The target is a bacterial PIN domain ribonuclease of the VapC toxin family.

Target sequence: MAVIQKFKNMEVGQIAISSISVSELQHGVSKSKYREQNSKRLEEFLTPFQILPYDEQASQFYGGIRSQIENQGDIIGPLDLLIAAHALSRNLTLFTNNEKEFKRVPTLRIENWAN

Starting minibinder: MEIIVEYDGKEYYLEIEGNKIRLRSPDDDDDDIEFEEPEALIDFYFDEDDDNTIKGTLFLDGQPAKLRFELE

A model of the two together, with the target as the first chain:
Amino acid sequence: MAVIQKFKNMEVGQIAISSISVSELQHGVSKSKYREQNSKRLEEFLTPFQILPYDEQASQFYGGIRSQIENQGDIIGPLDLLIAAHALSRNLTLFTNNEKEFKRVPTLRIENWAN
Amino acid sequence: MEIIVEYDGKEYYLEIEGNKIRLRSPDDDDDDIEFEEPEALIDFYFDEDDDNTIKGTLFLDGQPAKLRFELE
Repeated sequence: MAVIQKFKNMEVGQIAISSISVSELQHGVSKSKYREQNSKRLEEFLTPFQILPYDEQASQFYGGIRSQIENQGDIIGPLDLLIAAHALSRNLTLFTNNEKEFKRVPTLRIENWAN
Repeated sequence: MEIIVEYDGKEYYLEIEGNKIRLRSPDDDDDDIEFEEPEALIDFYFDEDDDNTIKGTLFLDGQPAKLRFELE
């Protein structure tokens, strides 16, 4: 009970970013000409968001989703699949401009401007 | 320094305070807009044509709020 309420309270009204996405942003910073300055700017950018660690529960959803997509004969980018699994494992709606990719994931709730 | 948000044809600065999102107008405090913070995961990415710009989209009251943030 207390753990469930703490989890609910921490996530109510919270905008989140997956640690998978943070890894991709960190890669962009490491490639940039001004790495040290941009590392600090990325920290500023991330400050208002909750960084959700990709955990073992997300991995379980990943396995299931990947199997389902393969049975459909479809392909989704590997990093996008990790992000989709993460959103599903946390019962979160995914905010994305990449509906074409994420619509292949069964049961994922998506908000997308293009619609 | 700040995350820029395009919402309903206008640009704002993004502020998150407790459980609320505030779109702060650069021109006049009376033009600020507040929303309840949505419960969502955002797909942030680098702009296809400018790898110094991080982009993402929020949805506030069912309307898109397009975010951008500039690196050096």

All structures and binding outcomes here are computed, and none has been tested by experiment.

The first round combines I16V, L58D and E70V, and the binder is predicted to be far looser than the starting design. In that design, binder Ile16 rests against target Pro48 and Phe49, and Leu58 against target Ile15 and Phe95. The variant has no reliable pose. Placing a charged aspartate beside hydrophobic side chains is a plausible cause, though the mutations cannot be separated.

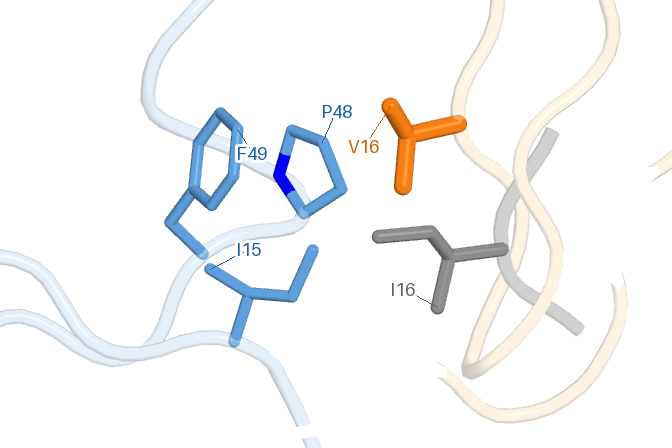
I16V beside target Ile15, Pro48 and Phe49, with the old side chain in gray, the new in orange and the target in blue. These views use one predicted model apiece and draw its polar contacts as dashes; the text goes by what most predictions agree on, which may be fewer bonds.

E39T, L41R, L71M and E72R leave a much weaker predicted binder, again without a dependable pose. The binder's Leu41 normally lies among target Ala16, Ile17, Ser18, Ala87, Leu92 and Leu94, while its backbone pairs with target Thr93 and Phe95. This largely nonpolar pocket probably has little to offer an arginine's charge.

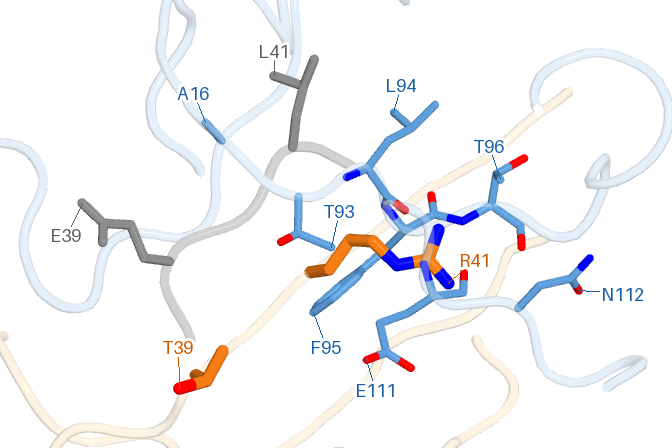
L41R and E39T, laid onto the earlier pose, near target Ala16, Thr93, Leu94 and Phe95.

For I21L, E37Y, L41Y and F59V, the prediction is far worse. Binder Tyr41 reaches target Leu52 and Ile83 but loses the backbone bond to Thr93, while Tyr37 gives up the glutamate's hydrogen bond to target Ile15. The binder's Pro38, Ile42 and Leu58 all leave target Phe95. A rigid ring at position 41 may be pushing the neighboring strands out of place.

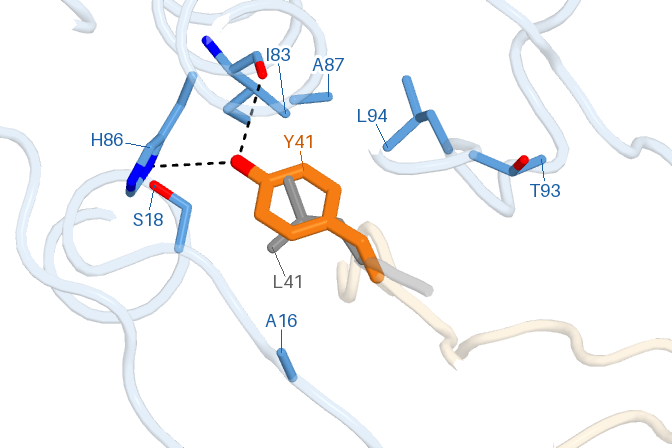
L41Y among target Ala16, Ser18, Ile83, Ala87 and Leu94.

With D28N, F59V, K66R and F69H, the binder is likely much looser than the current lead, still the starting design. Binder Val59 retains only target Glu111, and Arg66 just grazes target Trp113. His69 keeps target Phe45 but loses Arg41, while position 28 has no lasting contact in either form. Thinner packing at separate patches may add up.

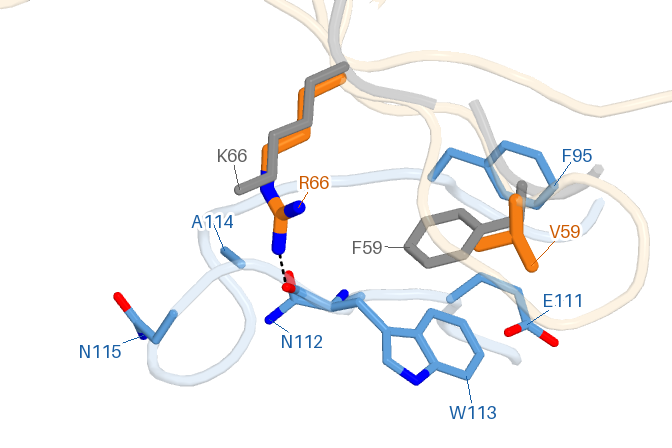
F59V and K66R near target Phe95, Glu111, Asn112 and Trp113.

E37D, L41V, F59I and L71F make a far weaker binder in the model, and the pose shifts. Binder Val41 hardly reaches its pocket and no longer pairs with the target backbone, and Asp37 loses steady contact. Phe71 finds target Gly28, Val29 and Ser32, but these peripheral gains apparently cannot offset the central losses.

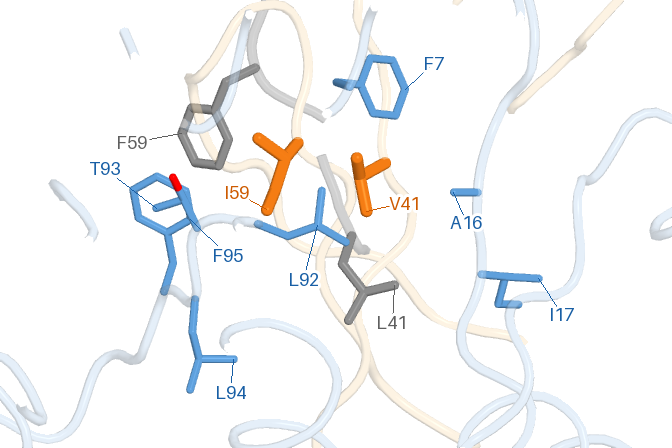
L41V and F59I near target Ala16, Leu92, Leu94 and Phe95.

The forecast for I3V, I16L, F44V and L71I is neutral, so the lead stays. Binder Val3 and Val44 both lose target Phe49 while keeping Phe45. However, Leu16 still covers Phe49, and the binder's Ile42 now reaches it too. This hydrophobic face seems to tolerate smaller side chains when neighbors share the packing.

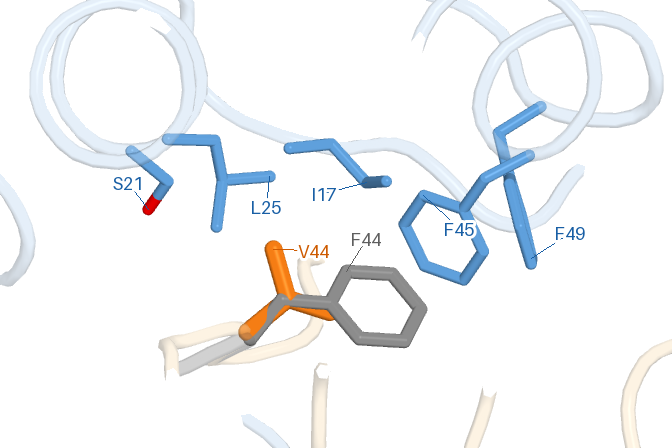
F44V beside target Ile17, Leu25, Phe45 and Phe49.

L14V, I42V, T57S and L71S give a binder predicted to be far looser, with no trustworthy pose. Every mutation shortens a side chain. In the lead, binder Ile42 lies against target Ile15 and Phe95 and pairs with the backbone of Ala16, while Thr57 hydrogen-bonds to target Asn97. Cumulative loss of packing, at the interface or within the binder, could be responsible.

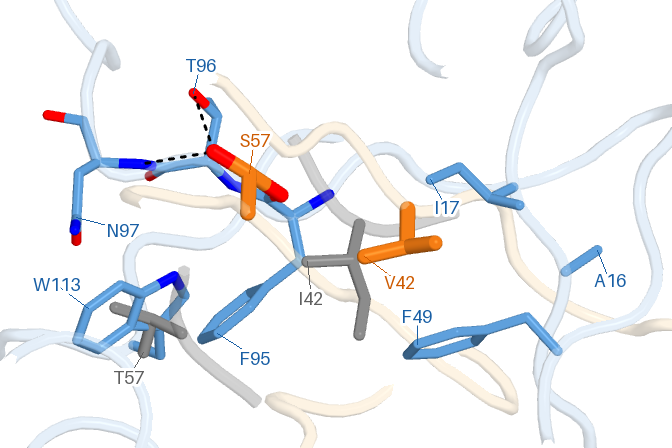
I42V and T57S near target Ala16, Phe95 and Asn97.

E37M, F59W and E70L leave the binder weaker by prediction. Binder Met37 touches target Gly13, Gln14 and Ile15 but cannot make the glutamate's hydrogen bond. Trp59 sits against target Phe95 and Thr96 and abandons the stretch from Glu111 to Trp113, so the larger ring brings no broader coverage. Leu70 preserves the bond to target Arg41, which comes from the backbone.

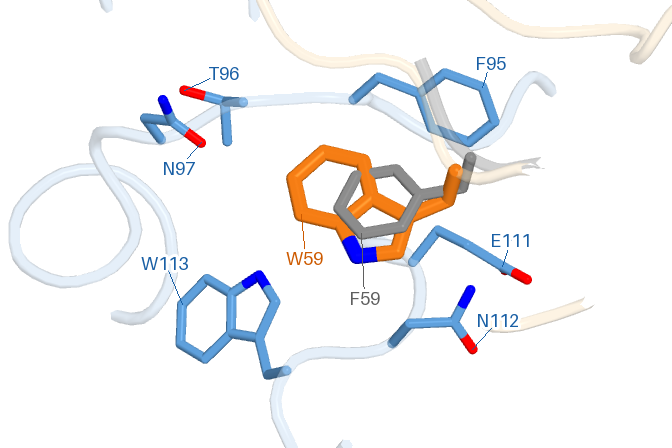
F59W near target Phe95, Thr96, Glu111 and Trp113.

The computed verdict on I3F, A40Y and F44V is much worse, and no convincing pose emerges. Binder Ala40 ordinarily pairs with target Ala16 and tucks its methyl group against Phe95, where a tyrosine could cause crowding. F44V has already appeared in a neutral round, which casts suspicion on the new rings or on the combination.

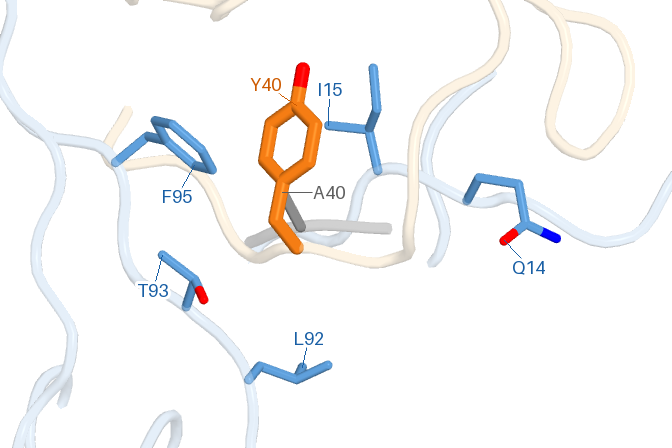
A40Y near target Gln14, Ile15, Thr93 and Phe95.

With E39I, A40Y, L41A and L58M, binding is likely far looser than in the current lead. Binder Tyr40 does fit here, against target Ile15, Thr93 and Phe95, and Ile39 spreads along the target from Met10 to Gln14. Ala41 keeps its backbone bonds but packs against only target Leu92, and binder Glu37 disengages. Strand pairing seems insufficient when the pocket stands mostly empty.

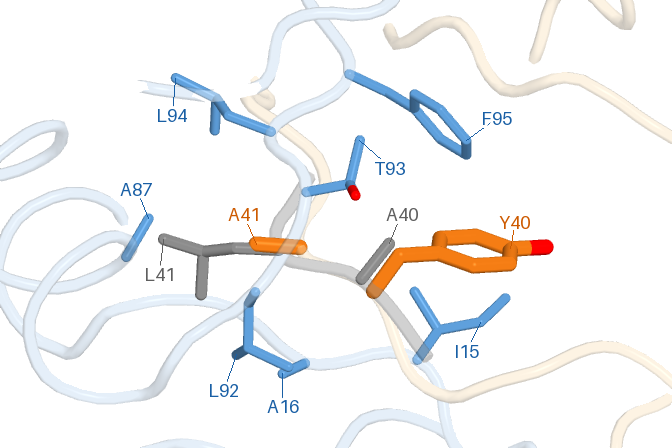
L41A and A40Y near target Ile15, Ala87, Leu92 and Phe95.

F46R, T57N and F59L produce a much weaker predicted binder that the model cannot place with confidence. In the lead, binder Phe46 covers Leu25 and Gly28 on a target helix. Glycine leaves a flat spot that suits a ring and offers arginine no countercharge. That mismatch may matter, although the binder's contacts with target Asn97 and Phe95 are also at stake.

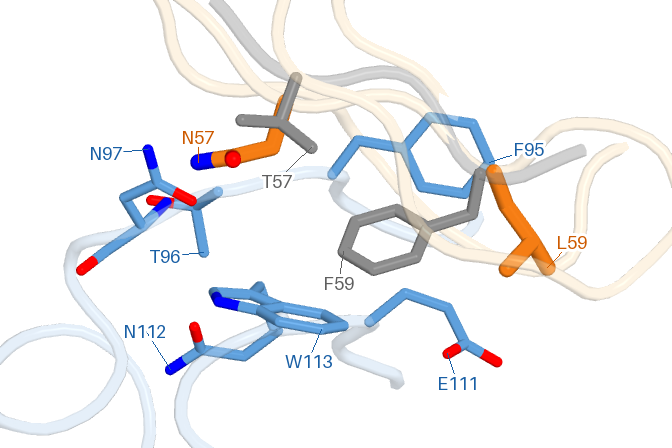
F59L and T57N, laid onto the earlier pose, near target Phe95, Asn97 and Trp113.

For E37D, I54A, F59L and E72A, the prediction is worse. Binder Asp37 hydrogen-bonds to the target backbone at Gln14 and Ile15, and Leu59 retains most of the phenylalanine's partners. The clearer losses come at Ala54, which leaves target Phe45 and only brushes Leu25, and at Ala72, which leaves target Tyr34 and Arg41. Reduced coverage of this helical face is a reasonable explanation.

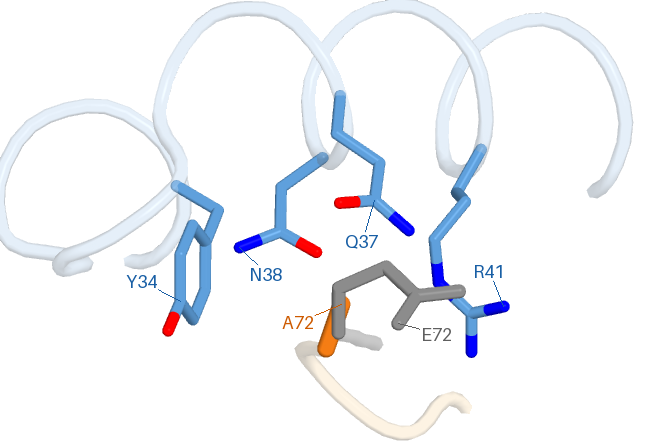
E72A near target Tyr34, Gln37, Asn38 and Arg41.

M1R, E37K and E39N make the binder likely tighter, and all are carried forward in a new lead. Binder Asn39 trades packing on target Leu92 for a hydrogen bond to the Gln14 backbone. Lys37 lies against target Gly13 and Ile15, and Arg1 against target Arg41 despite their like charges. The new bond or the reduced negative charge may help, but the contacts are inconclusive, especially as binder Leu41 loses some packing.

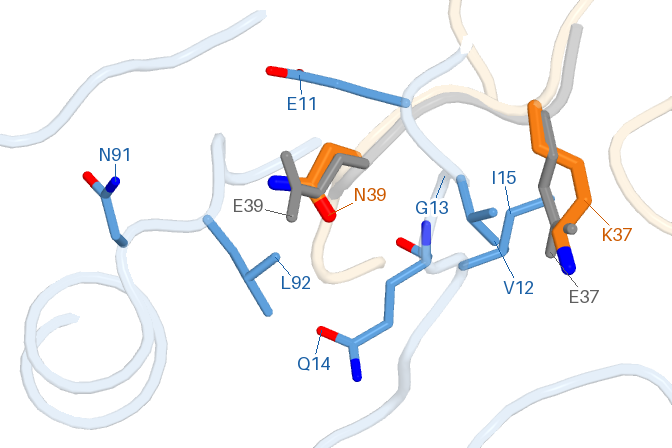
E37K and E39N near target Gly13, Gln14, Ile15 and Leu92.

R1T, I21Y and K66R leave a weaker predicted binder than this new lead. Binder Tyr21 adds hydrogen bonds to the target backbone at Ile15 and Pro48, while Thr1 moves from target Arg41 to Glu44 and Arg66 stays on target Trp113. Binder Lys37 loses target Ile15, and Leu58 loses Phe95. The added bonds may not repay the disturbed packing.

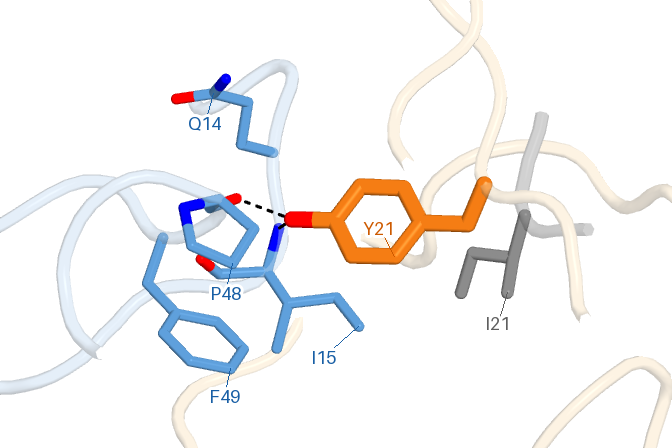
I21Y beside target Gln14, Ile15, Pro48 and Phe49.

The computed result for N39V, A40G, D43W and F59W is far worse. Binder Val39 and Gly40 both lose hydrogen bonds to target Gln14, and the glycine also gives up Phe95. Trp43 reaches target Ile83 and Phe102 but forfeits bonds to Phe95 and Thr96, while Trp59 keeps its predecessor's partners. Loosening the binder's central strand probably outweighs the added bulk.

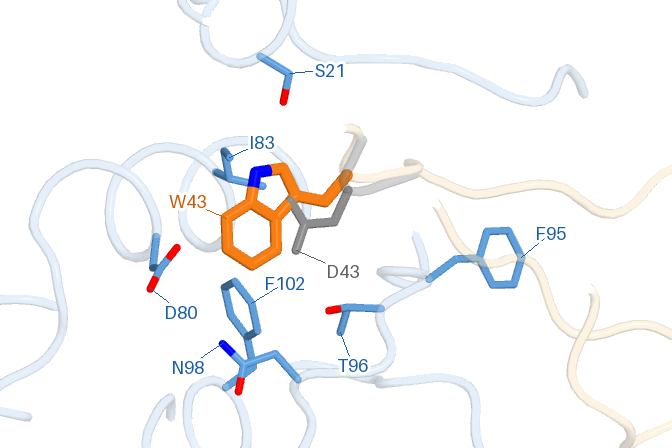
D43W near target Ile83, Phe95, Thr96 and Phe102.

With N19K, L41M and F59V, the binder is likely on par with the current lead, which is retained. Binder Met41 keeps the backbone pairing and adds target His86 and Leu94, as befits a long, flexible, nonpolar chain. Val59 touches only target Phe95, and Lys19 stays on target Val12. Gains and losses may cancel, and the earlier failures containing F59V need not stem from that mutation.

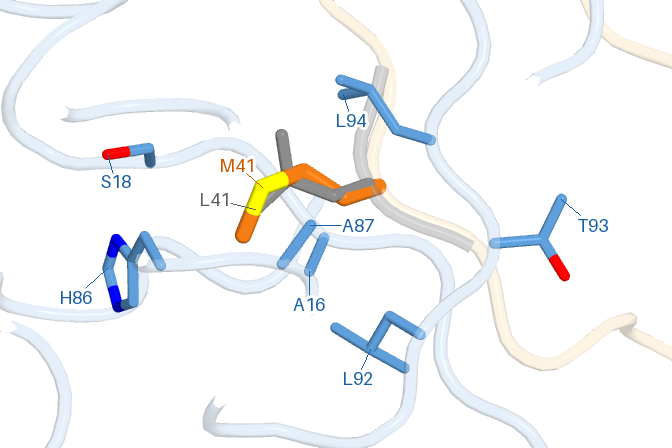
L41M among target Ser18, His86, Ala87, Leu92 and Leu94.

L14F, L41M, F44P and E72Q yield a stronger predicted binder, and all are kept. Binder Met41 again reaches target His86 and Leu94. Phe14 settles onto target Phe49, which Pro44 vacates while gaining target Leu25. Gln72 largely withdraws, and binder Asp43 exchanges its bonds to target Phe95 and Thr96 for one to Ser21, near the like-charged Asp80. Better distributed hydrophobic packing plausibly explains the gain, though no mutation earns the credit alone.

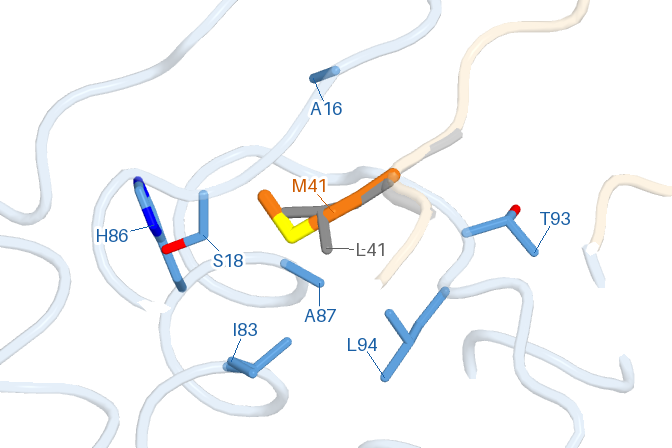
L41M among target Ser18, Ile83, His86, Ala87 and Leu94.

This design is the best overall, carrying M1R, L14F, E37K, E39N, L41M, F44P and E72Q. Its interface is modelled with confidence, and it is predicted to bind far better than the start.

Final sequence: REIIVEYDGKEYYFEIEGNKIRLRSPDDDDDDIEFEKPNAMIDPYFDEDDDNTIKGTLFLDGQPAKLRFELQ

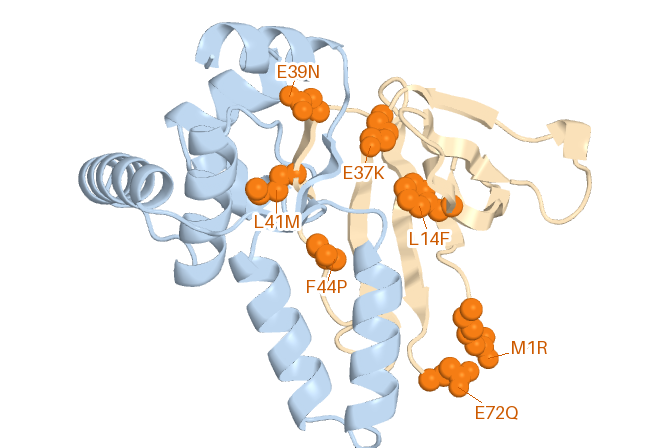
The whole final complex, with the target in pale blue, the binder in pale orange and side chains that differ from the start as orange spheres.

The predictions favor a binder whose residues 38 to 42 pair, backbone to backbone, with target Gln14 and Ala16 on one side and Thr93 and Phe95 on the other. Binder position 41 appears to need a flexible hydrophobic side chain, methionine or leucine, to fill the pocket around target Ala87 and Leu92. Alanine suits binder position 40, and Ile42 and Leu58 provide nonpolar cover for target Ile15 and Phe95.

The other main anchor is the hydrophobic face formed by target Leu25, Phe45 and Phe49. The favored arrangement covers it with the binder's Ile3, Phe14, Pro44, Phe46, Ile54 and Phe69. Polar side chains fit at binder positions 37 and 39, while contact with target Trp113 appears dispensable.

Because every round changes several residues, the cautions are inferences. The predictions argue against charged, aromatic or short side chains at binder position 41, tyrosine or glycine at 40, charges at 46 or 58, and extra bulk that costs backbone pairing.